Client: My target is the very short patch repair endonuclease from Alphaproteobacteria: MVDIVSPEKRSKMMAGISGKNTKPELIVRRILHSQGFRYRLHDKSLPGKPDIVLRKWNKVILVDGCFWHGHKDCAIFRLPKSRTEFWQAKIQNNIQRDQANIKLLVSEGWGIIRIWECATKGKTRISPQTMAEILKKSVTKNQAFAEVRGGPETIRT

My starting design is a 67-residue minibinder: QISKDDFIVPFEVKGHYFMVDVEDGEIEARLSDDPAFLDQNKGLTPEEVEEYKKEAIRLAKEEWKNQ

Computed backbone of the complex, before any changes:
């Protein structure tokens, strides 16, 4: 039995998805596309204009930069020692806005999949193949909230 | 050189926000594209972006030099 797609072509597809310097949102979009999912981007009609909306599955995917969205206990984001209070204040406002938007989305019946930037880069990054498995499960599973991060305990519900 | 760890850290250069990425021993800077800062980060020429990236990298190296 021979696979229709050669091993070399499949490898190039996955390499292109997670190439160095690829933005986290684009990585997620490319994986969803390769799996045949259909989605809308930055839907203005929803609280917070979520990055990716899969209406068939009643899911939104938020792809959040770890620094700007204040990822607690994050493996990769660091604050500079200079102007620490300035940066913390900017992060805190975003955290409050995120919490409000997530509550509104859940109250409207959406399932949320939050993917942190650290899942896509650094030593604790998730391989594209593993991310594809996580996304397929998270999109098709009936659950209100899932969180994907780099490092130990990759998925939280 | 700057660190054995992989991390990201923000810096402000001339009123514009950059992220410095340290990954696999390499260091790069990027102009932040976070929606909260799009207004503050527009209006730069490509030459200014490259100049300010170098300054953001310098700041990161100085910050972690004293670790």

What does the site look like?

Consultant: The binder's first strand pairs with the backbone of target I76 and R78. Its sheet covers target F67, W68, P80 and W87, while its acidic residues meet surrounding lysines and arginines. All structures and binding effects here are computed from a model's view of the interface, not measured.

Client: Is binding lost with V9->A, D21->R and E23->V?

Consultant: Yes, predicted binding falls sharply. In the starting design, V9 rests on target R78 and P80, while D21 and E23 form salt bridges with target K121 and R125. The mutant has no reliable placement. Removing acids beside a basic patch may hurt, but no substitution is isolated.

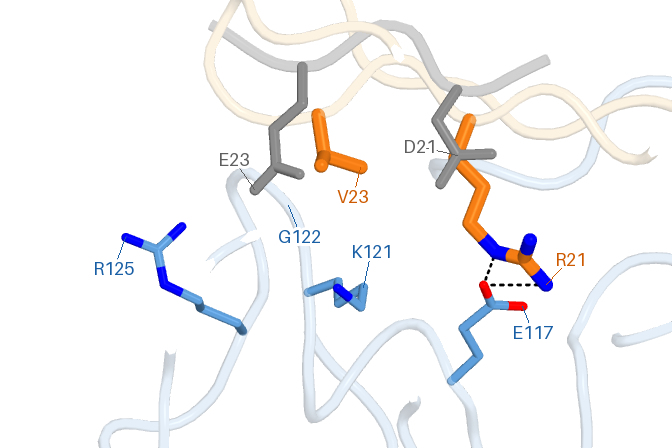
Binder E23->V and D21->R near target E117, K121, G122 and R125, with old side chains gray, new ones orange and target residues blue. Only one of the repeated predictions is pictured each time, with dashes for its possible hydrogen bonds; the text counts only contacts that most of the models share.

Client: With D5->K, would the complex be more or less stable?

Consultant: Much less stable, the model says. Either loop residue only grazes target R78, but binder R30 loses its salt bridge to target E117, and binder S32 its hydrogen bond to target W68. Added positive charge may shift the binder.

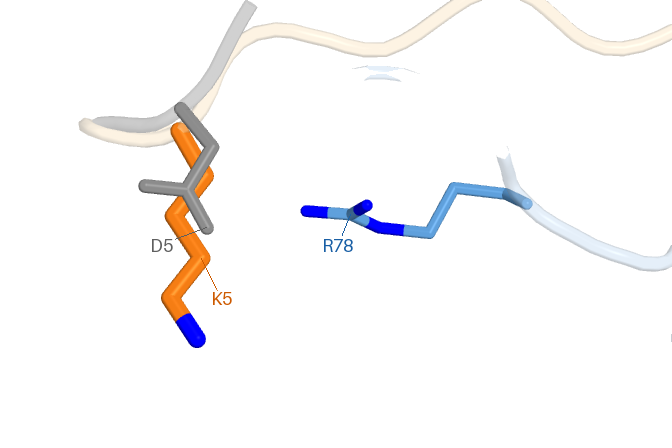
D5->K near target R78, with the old binder laid onto the new pose.

Client: What would you expect from F11->L, Y17->E and E26->K?

Consultant: Expect far weaker binding, with no dependable pose. Binder F11 touches target P80, binder E26 pairs with target K20, and binder Y17 lies against target W68, F86, W87 and K90. Glutamate probably suits that aromatic patch poorly, though any of the three could contribute.

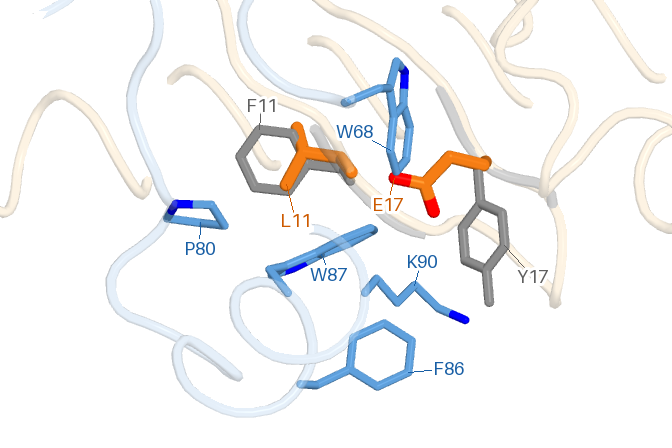
Y17->E and F11->L on the earlier pose, near target W68, P80, F86, W87 and K90.

Client: Good or bad for binding: F7->I?

Consultant: Very bad, by prediction. F7, in the first strand, lies against target R78, and the mutant finds no convincing fit. A flat ring likely supports arginine in a way that branched isoleucine cannot.

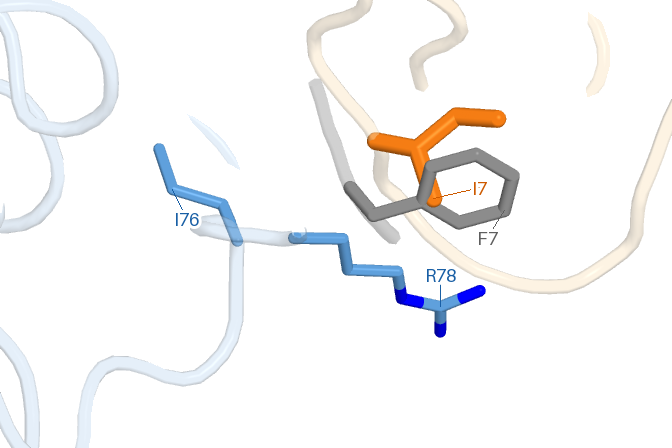
F7->I beside target I76 and R78.

Client: Is binding lost with I8->V and A36->Y?

Consultant: No, predicted binding improves, making this mutant the current lead. Binder V8 keeps a backbone bond to target I76 but gives up contacts with F77 and R78. In a binder loop, A36 hardly reaches target N94, whereas tyrosine leans on N94 and R97. That extra reach may explain the gain, though the two aren't separated.

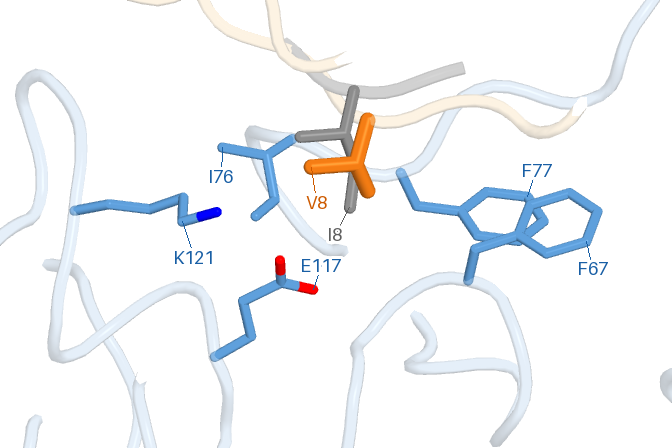
I8->V among target F67, I76, F77, E117 and K121.

Client: Would P10->G, D24->F and P46->D make the complex more or less stable?

Consultant: More stable in the model, so all three join the current lead. G10 sheds proline's packing against target F67, W68, P80 and W87, but binder V8 regains its backbone bond to target R78, perhaps because the strand relaxes. F24 settles on target G122 and K123, where aspartate made little contact. Binder helix position 46 has no lasting contact either way.

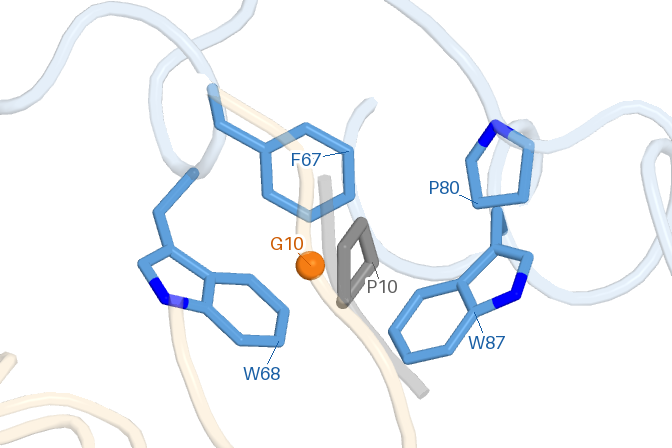
P10->G near target F67, W68, P80 and W87.

Client: What should I expect from M19->Q?

Consultant: Expect stronger binding, and it carries forward. Methionine, in the second strand, touches target F67 and W68. Glutamine stays against W68 and hydrogen-bonds to both it and target E117, so an amide seems to suit this polar edge of the aromatic patch.

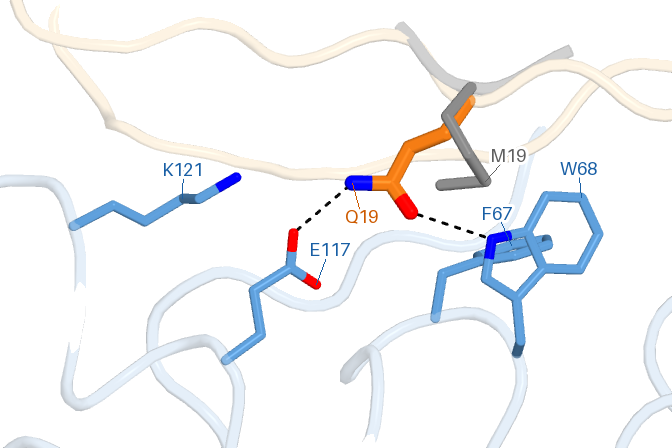
M19->Q near target F67, W68, E117 and K121.

Client: Are V8->M, V9->T and E63->A good or bad?

Consultant: Very bad for predicted binding, with no trustworthy pose. In the current lead, V8 fits against target F67 and I76, V9 against R78 and P80, and the helix's E63 against P80 and K81. A longer or more polar side chain may disturb the paired strand, but the causes can't be separated.

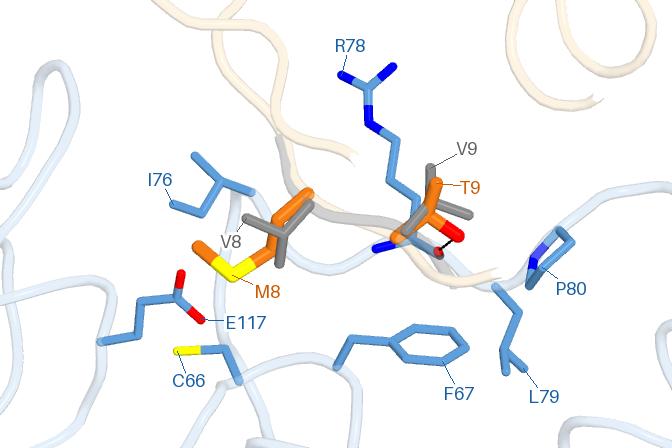
V8->M and V9->T near target F67, I76, R78 and P80.

Client: Is binding lost with D5->E, E12->D and E23->A?

Consultant: Yes, modelled binding drops steeply. Binder E5 and D12 keep the salt bridges to target R78 and R83. A23, however, loses glutamate's packing on target K121 and G122 and its hydrogen bond to the G122 backbone. That makes it the likeliest cause, though unproven.

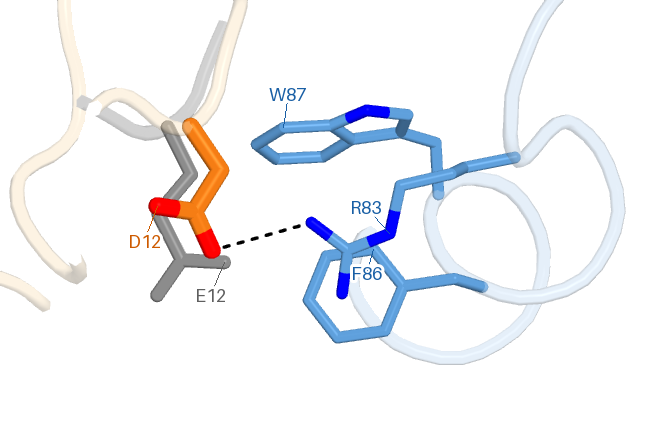
E12->D near target R83, F86 and W87.

Client: More or less stable with F7->Q and Y36->R?

Consultant: Far less stable by prediction, and the mutant can't be placed reliably. Binder F7 covers target I76 and R78. Binder Y36 by now nestles among target H69, N94, R97 and D98, hydrogen-bonding to D98 and N101. Both rings go, and arginine may be repelled by R97.

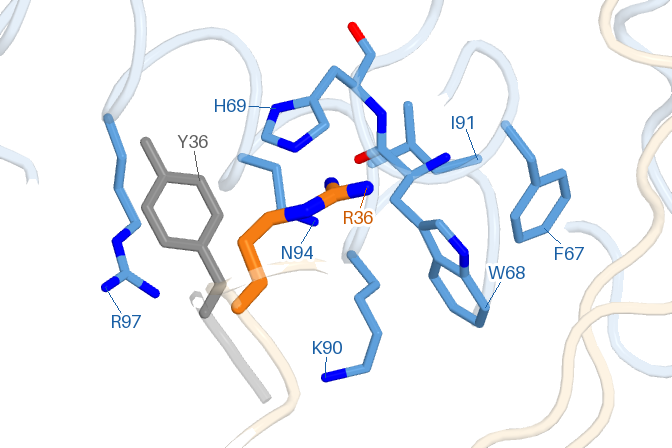
Y36->R on the earlier pose, near target W68, H69, N94 and R97.

Client: What would you expect with V8->T, E26->P and Y36->S?

Consultant: Expect much weaker binding. T8 keeps the strand pairing but loses target F67, P26 drops the salt bridge to target K20, and S36 only brushes target N94 and R97. Proline may also distort the third strand, so several losses probably add up.

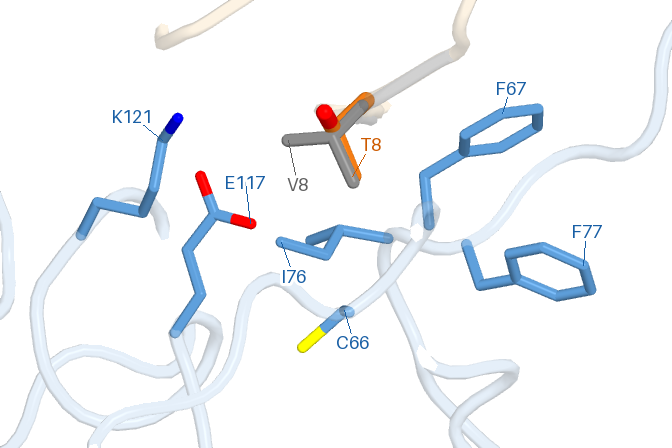
V8->T near target C66, F67, I76 and F77.

Client: Good or bad: D6->S, F7->Y and F11->M?

Consultant: Bad, the model says. S6 loses aspartate's salt bridge and hydrogen bond to target K123, and M11 leaves target P80. Y7 retains the packing on target I76 and R78, which suggests the other two matter more.

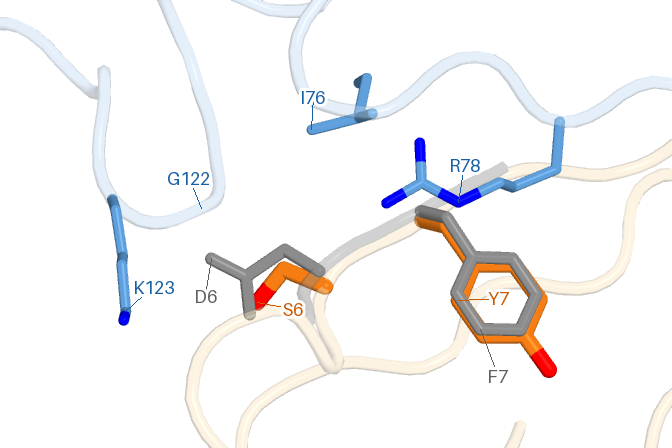
D6->S and F7->Y near target I76, R78, G122 and K123.

Client: Is binding lost with Y17->F?

Consultant: No, it's predicted to be preserved, and the current lead keeps tyrosine. The hydrogen bond to target K90 goes, but the ring still meets target W68, W87 and K90, and adds F86. The hydroxyl looks dispensable.

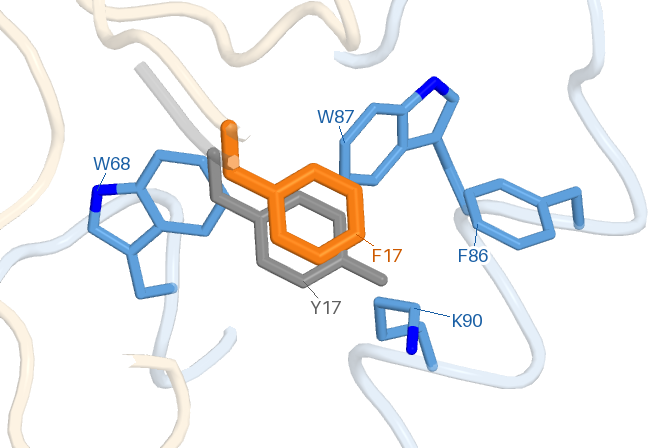
Y17->F against target W68, F86, W87 and K90.

Client: Would P35->K and F37->V leave the complex more or less stable?

Consultant: More stable, as computed, and both enter the current lead. In this binder loop, proline scarcely meets the target, while K35 hydrogen-bonds to the backbone of target G48. V37 keeps target W68 but releases K90, and binder S32 recovers its hydrogen bond to W68. Together they may seat the loop better.

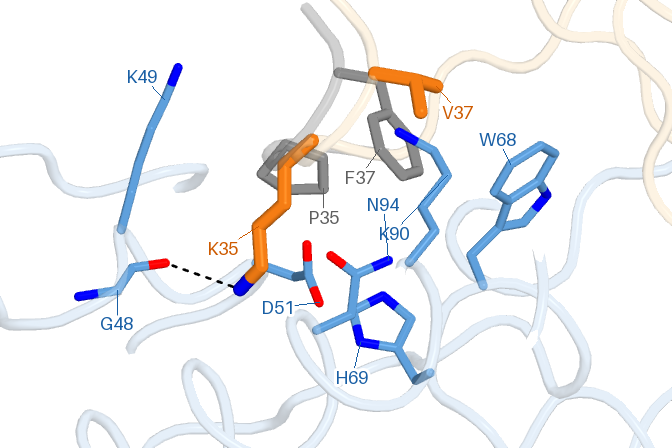
F37->V and P35->K near target G48, D51, W68 and K90.

Client: What do you expect of F7->M and E63->L?

Consultant: Expect roughly unchanged binding, so neither is kept. M7 still lies on target R78, while L63 touches target K81 but loses the hydrogen bonds to K81 and S82. New contacts from binder I2 and S3 to target R78 and A75 may compensate. Position 7 apparently needs no ring here, and flexible methionine may follow the arginine where isoleucine cannot.

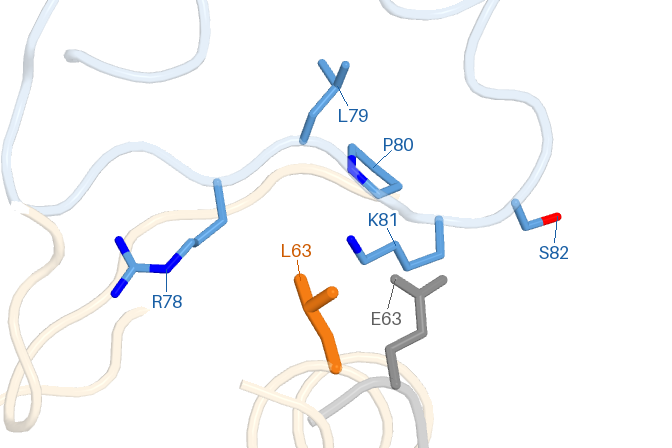
E63->L beside target P80, K81 and S82.

Client: Good or bad for binding: Q19->R and Y36->D?

Consultant: Very bad in the prediction. R19 gains a salt bridge to target E117, but loses the hydrogen bond to W68 and sits near positive K121. D36 trades tyrosine's broad packing for a salt bridge to target R97. The new charge pairs seem a poor exchange.

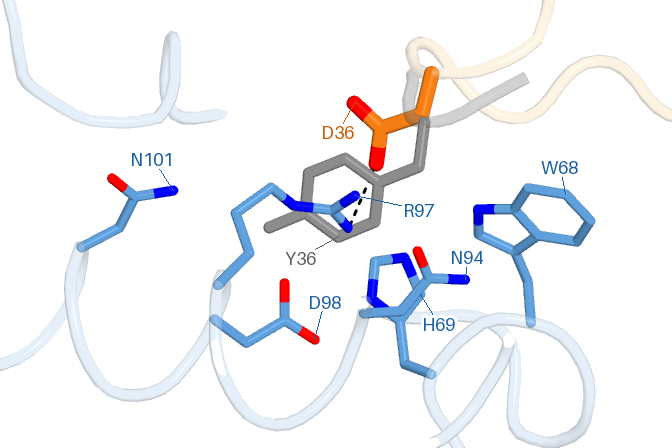
Y36->D near target H69, N94, R97 and D98.

Client: Is binding lost with E28->D?

Consultant: No, modelled binding holds about level, and E28 stays. This third-strand glutamate rests against target N21, while the shorter aspartate hydrogen-bonds to it, apparently an even trade.

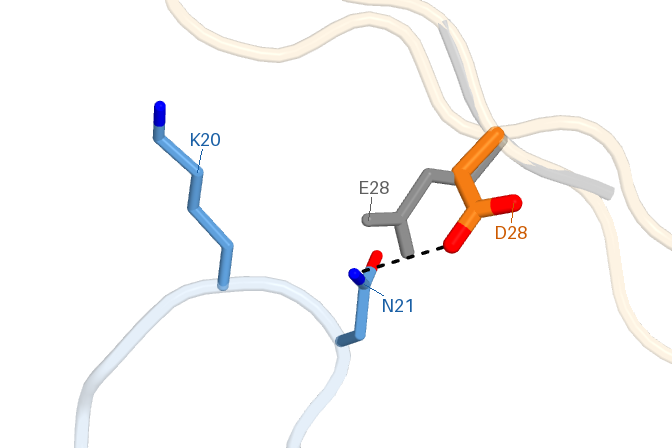
E28->D beside target K20 and N21.

Client: More or less stable with F18->Y, F24->L and E26->D?

Consultant: Far less stable by prediction, with no credible pose. Binder F18 and E26 only skim target W68 and K20, whereas F24 lies on target G122 and K123. Losing that ring may matter, but the contacts don't explain so large a drop.

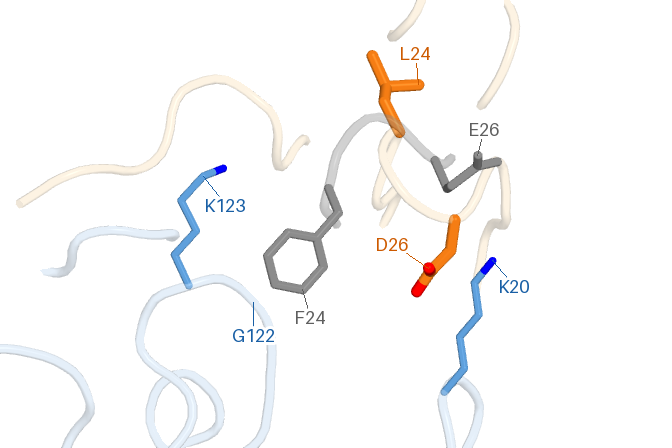
F24->L and E26->D on the earlier pose, near target K20, G122 and K123.

Client: Which design comes out best?

Consultant: The one carrying I8->V, P10->G, M19->Q, D24->F, P35->K, A36->Y, F37->V and P46->D. Its interface is confidently modelled and predicted to be far better than the starting one: QISKDDFVVGFEVKGHYFQVDVEFGEIEARLSDDKYVLDQNKGLTDEEVEEYKKEAIRLAKEEWKNQ

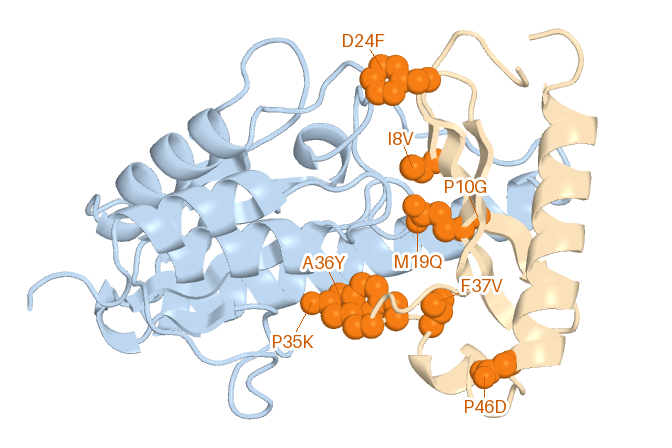
The final complex, target pale blue and binder pale orange, with side chains that differ from the start as orange spheres.

Client: So what does this target want from a binder?

Consultant: The predictions favor a strand paired with target I76 and R78, with phenylalanine or perhaps methionine at binder position 7 and compact hydrophobic residues at 8 and 9. They favor an aromatic ring at 17 against target W68 and W87, and glutamine at 19 linking target W68 and E117. From grouped substitutions, and so less certainly, they favor binder G10, F24, K35 and V37, with tyrosine at 36 against the target helix bearing N94 and R97.

They also favor keeping acids at binder positions 5, 6, 21 and 23, facing the target's basic rim. The clearest things to avoid are lysine at 5 and isoleucine at 7. Mutants with a charged residue at 17, 19 or 36 also fare badly in the model, even where new salt bridges form.